Scientist: How does a binder grip exposed strand edges where greasy side chains lie beside acidic loops? That is the problem for our 67-residue minibinder against a phage protein from Chromobacteriaceae.

Target: MQTTSQILNAGQTLAIAEVGAYFQIFESYAPVTVRFMINGKVLMTAEDMEAGFYASPGDGFDRVELTSATQQKVKIGISDGSGGTNRMTGNVNATIQTASSVLNRAIVNVGTVETPLMAQRSDRYGFRVLNSGATNIAIGGPGVTYATAVIVLAAGEVWNEETAPGAAWVAISDAAGGVLKAMELIA

Starting binder: SDDVYVVEVRLKSGEVFRIEFPASVRRALIRSEDFSLYLVRDAEGNATLYVRASGNVVSVSFYLERR

The two are predicted to dock like this:
């Protein structure tokens, strides 16, 4: 049986492409939905499971998908059926996108021309931005203008990016003196 | 307590689905092609398993296993 401890972001699917016969949640702090798959087909879904959940679904699975409405750390185990034990041994080989640290950024001063907000960073899995100033601030990819931006934050507004958090992002204020605060979720 | 509720579902194909819940579970929903299981435990500790099963299901067992 192999174990892994991972951070599960709210609404994010954590996919583990591992052949197994047994699955267990050792640690969780909020409900976890577990989906067992074999050959691209859903074998079984367990909704809102908690620590102590164990399953031996049918003749086994080649993929497990975890989701949660709440960001949390989970510890799970997968076994291929050898030994028939409840105790986890070994490591799980998983391709999981997770964050394990929070980077609190210095205040970003935003002018009326394109200001760098986020450099490209492949290990950034999310970020939060607060417009802490009095101006309206547009956010987009490099080359965006205030007039073309789809994302505009009024004073006091917060934006969360979880789709393309590793991309480069820029900001433009509608007037001098724009101020953003930012927080990054890093692996 | 390490006690668990155990559900076993046996299919005509010979497949067996074994699911264990910690005895502290309040509610759980399991869905599969041939069955759905809904477990509810009330404040008094009484557990009820609601089962929907296709004709491919041979048996469902539900019991508390002390550990």
């Amino acid at each position: 049986m192999q174990t892994t401890s991972q951070i599960l972001n709210a609404g994010q699917t954590l996919a583990i492409a591992e052949v197994g016969a047994y699955f267990q949640i050792f640690e969780s702090y909020a409900p976890v939905t577990v989906r067992f798959m074999i050959n691209g087909k859903v074998l079984m879904t367990a909704e809102d499971m908690e620590a102590g959940f164990y399953a031996s679904p049918g003749d086994g699975f080649d993929r497990v998908e975890l989701t949660s409405a709440t960001q949390q750390k989970v510890k799970i185990g997968i076994s291929d059926g050898s030994g028939g034990t409840n105790r986890m041994t070994g490591n799980v080989n998983a391709t999981i996108q997770t964050a394990s640290s929070v980077l609190n950024r210095a205040i970003v001063n935003v002018g009326t021309v394109e200001t760098p907000l986020m450099a490209q960073r492949s290990d950034r899995y999310g970020f939060r931005v607060l417009n802490s100033g009095a101006t309206n601030i547009a956010i987009g990819g490099p080359g965006v203008t205030y007039a073309t931006a789809v994302i505009v934050l009024a004073a006091g507004e917060v934006w969360n990016e979880e789709t393309a958090p590793g991309a480069a992002w820029v900001a433009i204020s509608d007037a001098a003196g724009g101020v953003l605060k930012a927080m990054e979720l890093i692996a | 307590s390490d006690d668990v509720y155990v559900v076993e579902v046996r299919l005509k194909s010979g497949e067996v689905f074994r699911i264990e819940f910690p005895a502290s579970v309040r509610r759980a929903l399991i869905r599969s092609e041939d069955f759905s299981l809904y477990l509810v435990r009330d404040a008094e500790g009484n557990a009820t398993l609601y089962v929907r099963a296709s004709g491919n299901v041979v048996s469902v067992s539900f019991y508390l296993e002390r550990r």

Colleague: The starting design, our first reference, pairs its backbone with two target strands. Every structure, gain, loss and tie here is computed, not measured.

Scientist: Binder Ser24 grazes target Glu50, Leu29 pairs with target Glu47, and Ile30 covers target Met44, Ala46 and Met49. Is the candidate with p.Ser24Met, p.Leu29Lys and p.Ile30Ser a downgrade?

Colleague: Yes, a large predicted downgrade, with no reliable placement on the target. Losing Ile30's hydrophobic bulk is one plausible cause.

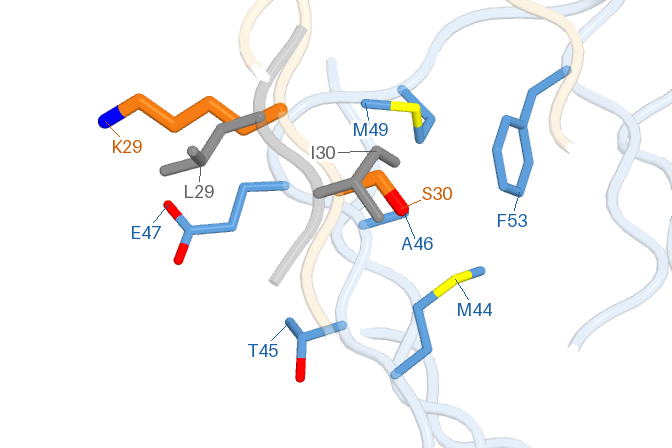
Swaps p.Ile30Ser and p.Leu29Lys are overlaid on the reference pose near target Met44, Glu47 and Met49, with old side chains gray, new ones orange and target residues blue. Only one of the repeated predictions is pictured each time, with dashes for its possible hydrogen bonds; only those that persist from model to model count as bonds in the text.

Scientist: Binder Phe21 touches target Met49 and Phe53, Arg31 pairs with target Thr45 and salt-bridges Glu47, and Phe35 brushes target Met44. Do p.Phe21Ala, p.Arg31Tyr and p.Phe35Leu gain or lose predicted affinity?

Colleague: They lose heavily, and no convincing complex emerges. Alanine may leave a hollow where the ring sits.

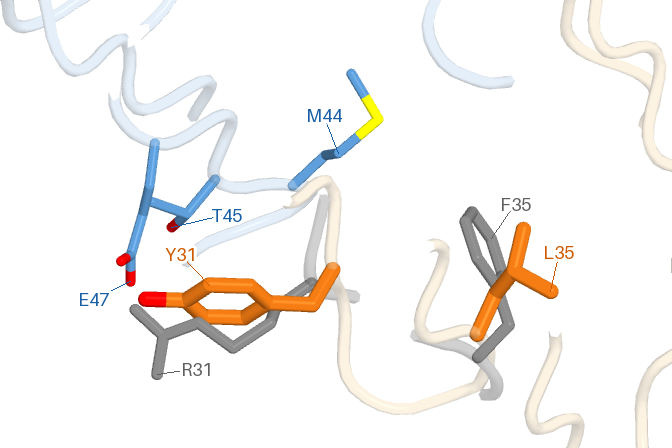
Swaps p.Arg31Tyr and p.Phe35Leu are overlaid near target Met44, Thr45 and Glu47.

Scientist: Would p.Phe17Met, p.Phe21Met and p.Glu33Asp improve our hit? Besides Phe21, they alter Phe17, which lies against target Leu43, Met44, Pro57 and Gly58, and Glu33, which salt-bridges target Lys41.

Colleague: No, a major predicted setback, leaving the pose uncertain. Flexible methionines may substitute poorly for flat rings.

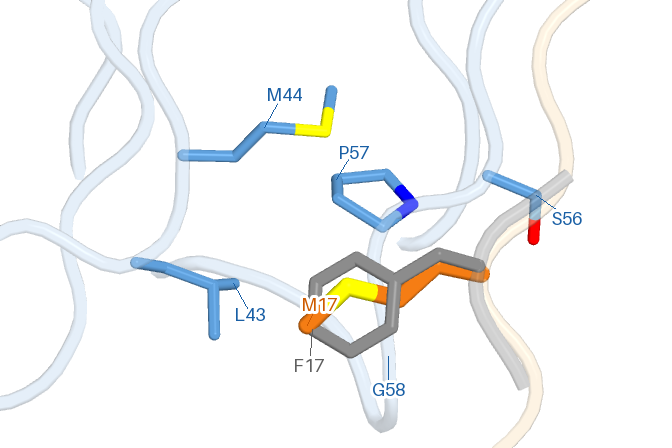
Swap p.Phe17Met is overlaid near target Leu43, Met44 and Pro57.

Scientist: Binder Glu15 touches target Gly58 near Asp59, Val16 hydrogen-bonds to that glycine's backbone, and Pro22 meets target Glu50 and Gly52. Should p.Glu15Tyr, p.Val16Ser and p.Pro22Arg count as a downgrade?

Colleague: Yes, a steep one in the predictions. Tyr15 touches target Asp59, Ser16 keeps the bond, and Arg22 hydrogen-bonds to target Ala51, but binder Phe17 loses target Leu43. Removing valine and proline may loosen the strand.

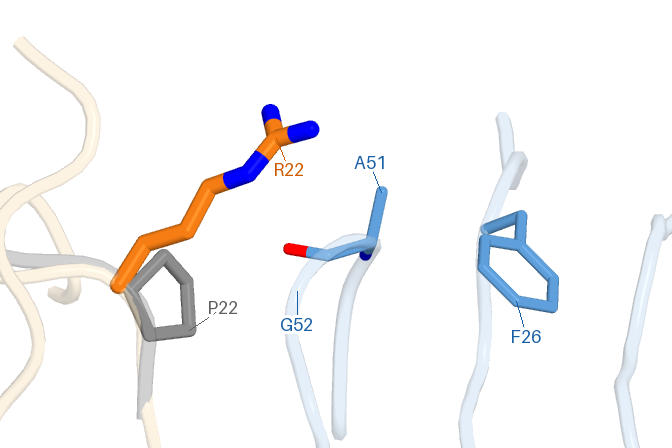
Swap p.Pro22Arg appears beside target Phe26, Ala51 and Gly52.

Scientist: Take p.Phe17Met, p.Leu29Val and p.Arg67Tyr, changing the ring by target Pro57, the partner of target Glu47, and a residue without steady contact. Does predicted affinity rise or fall?

Colleague: It falls sharply, with no dependable pose. Suspicion returns to losing Phe17, though that swap isn't isolated.

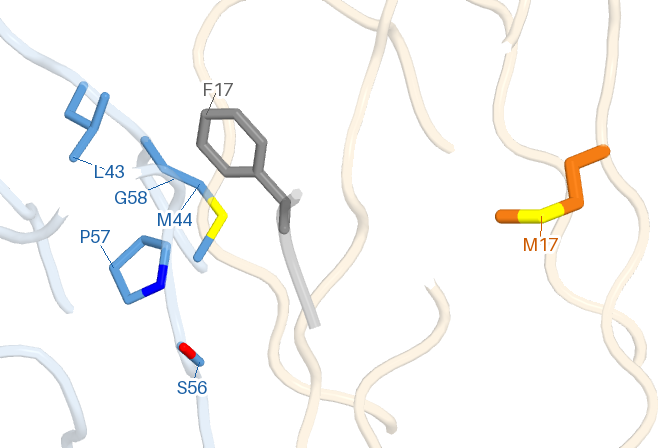
Swap p.Phe17Met is overlaid beside target Met44, Pro57 and Gly58.

Scientist: Binder Ile19 rests on target Met44 and Phe53, Pro22 on target Glu50 and Gly52, and Leu29 on target Glu47. Would p.Ile19Val, p.Pro22Tyr and p.Leu29Glu improve matters?

Colleague: No, a severe computed setback, without a trustworthy complex. Glu29 might repel target Glu47.

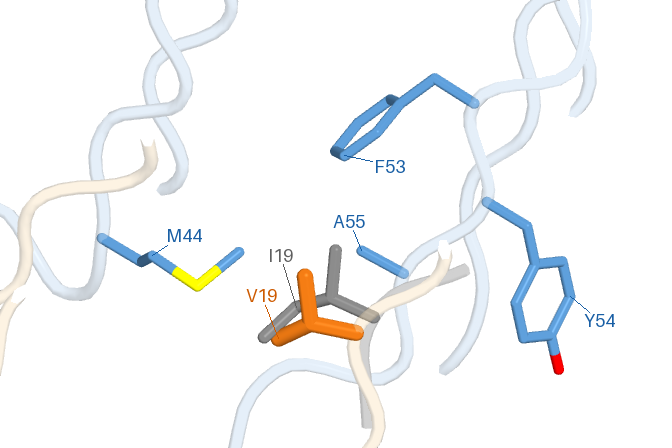
Swap p.Ile19Val is overlaid near target Met44 and Phe53.

Scientist: Binder Glu15 neighbours target Asp59, Arg18 pairs with target Ser56, and Arg31 salt-bridges target Glu47. Are p.Glu15Gln, p.Arg18Tyr and p.Arg31Ser a downgrade?

Colleague: No, a predicted upgrade, and all three enter the reference. Gln15 touches target Gly58 and Asp59, while Tyr18 leans on target Tyr54. Backbone pairing survives, though the salt bridge goes. Reduced repulsion and added aromatic contact probably outweigh that loss.

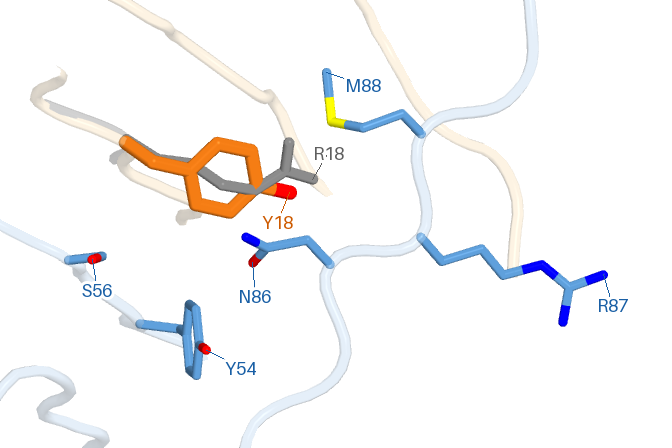
Swap p.Arg18Tyr appears with target Tyr54, Ser56 and Arg87.

Scientist: Tell me whether p.Phe17Ile, p.Glu20Asp and p.Tyr50Met gain or lose predicted affinity. Binder Phe17 spans both target strands, Glu20 pairs with target Tyr54, and Tyr50 lacks steady contact.

Colleague: They lose a great deal in the model. Asp20 gains a salt bridge to target Arg87, but Ile17 retains only target Pro57, suggesting isoleucine cannot match the ring's reach.

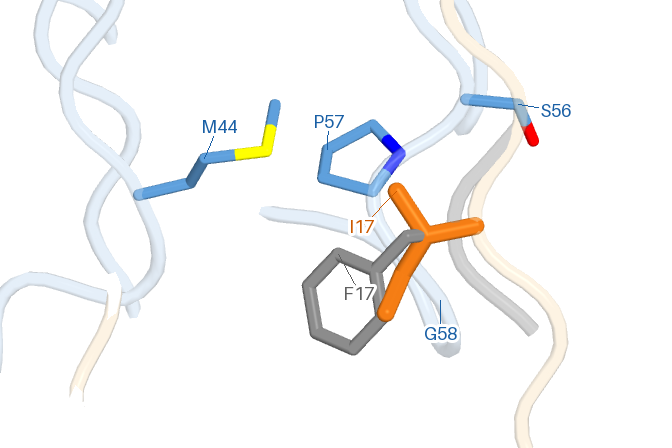
Swap p.Phe17Ile appears near target Met44 and Pro57.

Scientist: Binder Val16 bonds to target Gly58, Ile30 nestles among target Met44, Ala46 and Met49, and Leu49 has no lasting contact. Would p.Val16Ala, p.Ile30Phe and p.Leu49Phe improve the reference?

Colleague: No, a large predicted setback, with no settled pose. The added rings may crowd the interface or the binder's own fold.

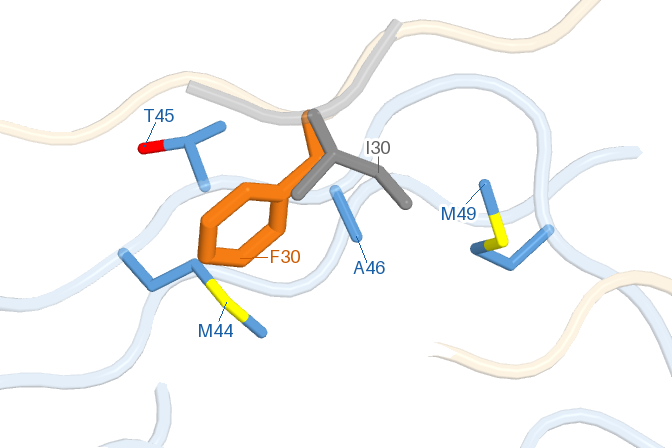
Swap p.Ile30Phe is overlaid near target Met44, Ala46 and Met49.

Scientist: Binder Ile19 and Ile30 both touch target Met44. Is p.Ile19Met with p.Ile30Val a downgrade?

Colleague: No, a computed upgrade, and both carry forward. Met19 keeps target Met44 and Phe53, while Val30 keeps target Met44 and Ala46 but releases Met49. The pose shifts, and binder Phe21 regains target Phe53, a contact the previous reference lacks. Redistributing hydrophobic bulk may improve the fit.

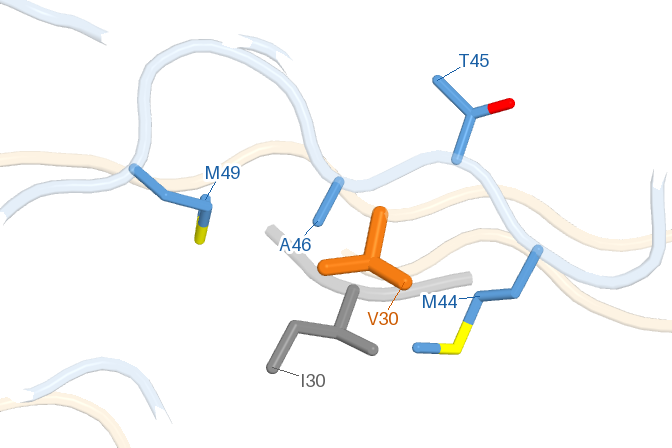
Swap p.Ile30Val appears with target Met44, Ala46 and Met49.

Scientist: Binder Glu20 pairs with target Tyr54 and now salt-bridges target Arg87, while Ser24 skims target Glu50. Do p.Glu20Asp and p.Ser24Asp raise or lower predicted affinity?

Colleague: They lower it. In a shifted pose, Asp20 keeps the pairing without the bridge, and Asp24 sits near target Glu50, where repulsion probably contributes.

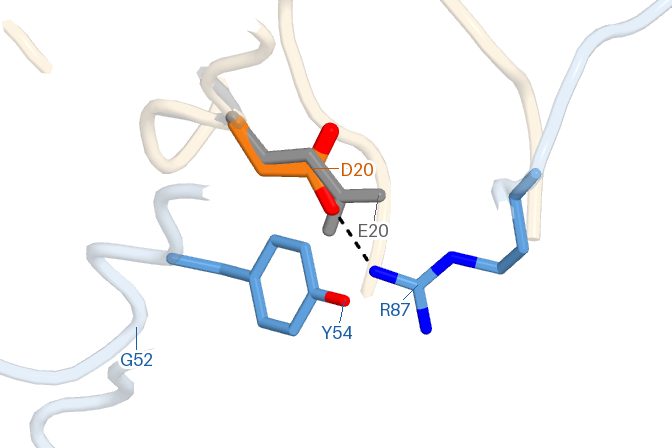
Swap p.Glu20Asp appears beside target Tyr54 and Arg87.

Scientist: Would p.Val16Met, p.Phe17Leu and p.Glu20His improve our hit? The old residues meet target Gly58, the patch around Pro57, and Tyr54 plus Arg87, respectively.

Colleague: No, a major modelled setback. Backbone bonds at binder positions 16 and 20 persist, but the pose moves, the salt bridge disappears, and Leu17 holds only target Pro57. Lost ring coverage again seems a likely contributor.

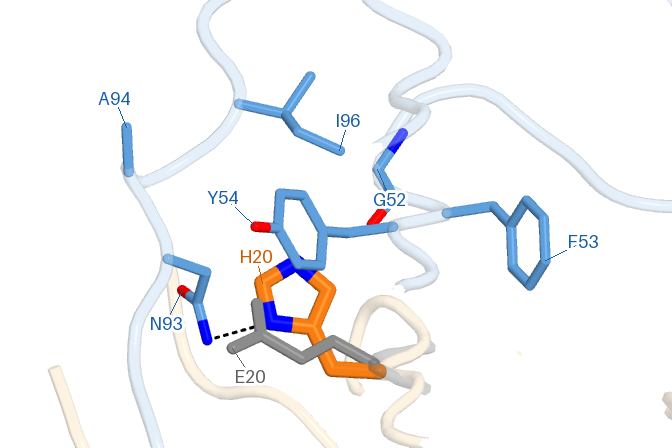
Swap p.Glu20His appears near target Gly52, Phe53 and Tyr54.

Scientist: Neither Ser54 nor Leu64 of the binder steadily touches the target. Are p.Ser54Thr and p.Leu64Phe a downgrade?

Colleague: No, essentially a lateral move in the predictions, so the reference stays. Neither new residue makes steady contact, which may be why.

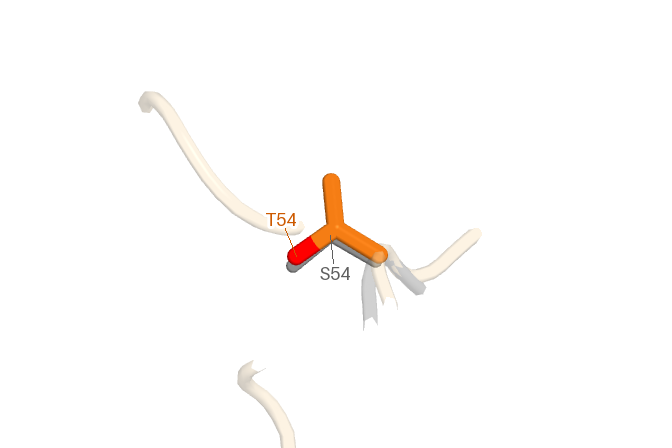
Swap p.Ser54Thr appears with no target residue close enough to draw.

Scientist: Binder Gln15 touches target Gly58 and Asp59, and Ser31 pairs with target Thr45. Do p.Gln15Asp and p.Ser31Arg gain or lose predicted affinity?

Colleague: They lose it. Arg31 restores the salt bridge to target Glu47, but Asp15 puts negative charge beside target Asp59, and the pose shifts. Repulsion plausibly outweighs the bridge.

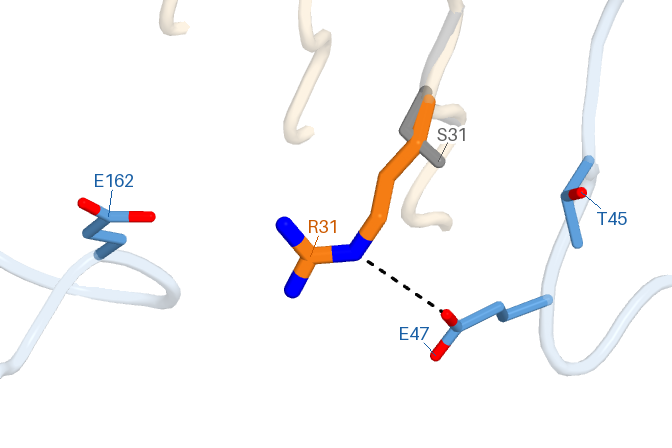
Swap p.Ser31Arg appears with target Thr45, Glu47 and Glu162.

Scientist: Binder Ser24 grazes target Glu50, while Thr48 and Leu64 lack stable contacts. Would p.Ser24Thr, p.Thr48Lys and p.Leu64Phe improve the reference?

Colleague: Yes, a predicted improvement, and all three are kept. Their own contacts are unchanged, but binder Arg27 gains a salt bridge to target Asp48. The effect may be indirect, and the contacts don't reveal which swap matters.

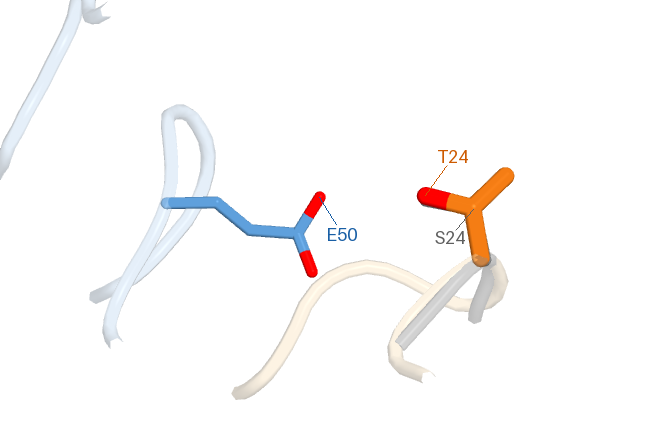
Swap p.Ser24Thr appears beside target Glu50.

Scientist: Binder Phe21 covers target Met49 and Phe53, Pro22 meets target Glu50 and Gly52, and Val25 brushes that glutamate. Are p.Phe21Tyr, p.Pro22Val and p.Val25Lys a downgrade?

Colleague: Yes, a large computed downgrade. The pose shifts, Tyr21 keeps only target Met49, Val22 makes just glancing contacts, and Lys25 has no steady partner. The added hydroxyl may suit this greasy patch poorly, and losing proline may relax a useful bend.

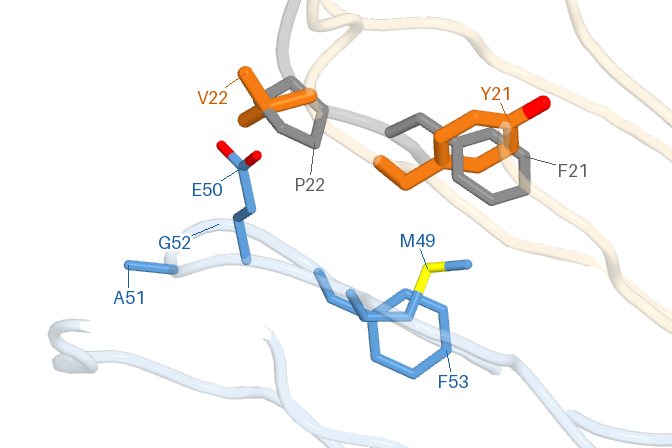
Swaps p.Pro22Val and p.Phe21Tyr appear near target Met49, Glu50, Gly52 and Phe53.

Scientist: Which candidate comes out best overall?

Colleague: The one carrying p.Glu15Gln, p.Arg18Tyr, p.Ile19Met, p.Ser24Thr, p.Ile30Val, p.Arg31Ser, p.Thr48Lys and p.Leu64Phe. It is predicted to be far better than the start, with a confidently modelled interface.

Final binder: SDDVYVVEVRLKSGQVFYMEFPATVRRALVSSEDFSLYLVRDAEGNAKLYVRASGNVVSVSFYFERR

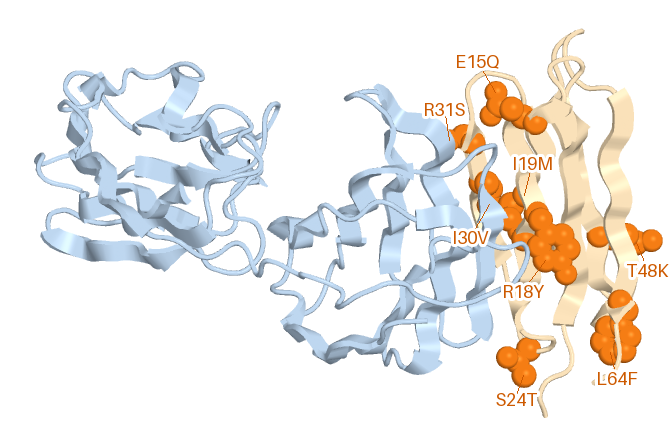
The final complex shows the target in pale blue and the binder in pale orange, with side chains changed from the start as orange spheres.

Scientist: So what does this target want from a binder?

Colleague: The predictions favor backbone hydrogen bonds along two edges: binder positions 16, 18 and 20 to target Gly58, Ser56 and Tyr54, and binder positions 29, 31 and 32 to target Glu47, Thr45 and Leu43. Over the hydrophobic patch between them, they favor a binder with phenylalanine at 17 and 21, methionine at 19 and compact valine at 30. Around those, they favor neutral glutamine at 15, tyrosine at 18, proline at 22, and arginine at 27 facing target Asp48.

Because the swaps come in groups, these individual preferences are inferences. On that footing, the predictions argue against replacing either phenylalanine or the proline, putting a polar or bulky aromatic residue at binder position 30, or placing acids opposite target Glu47, Glu50 and Asp59.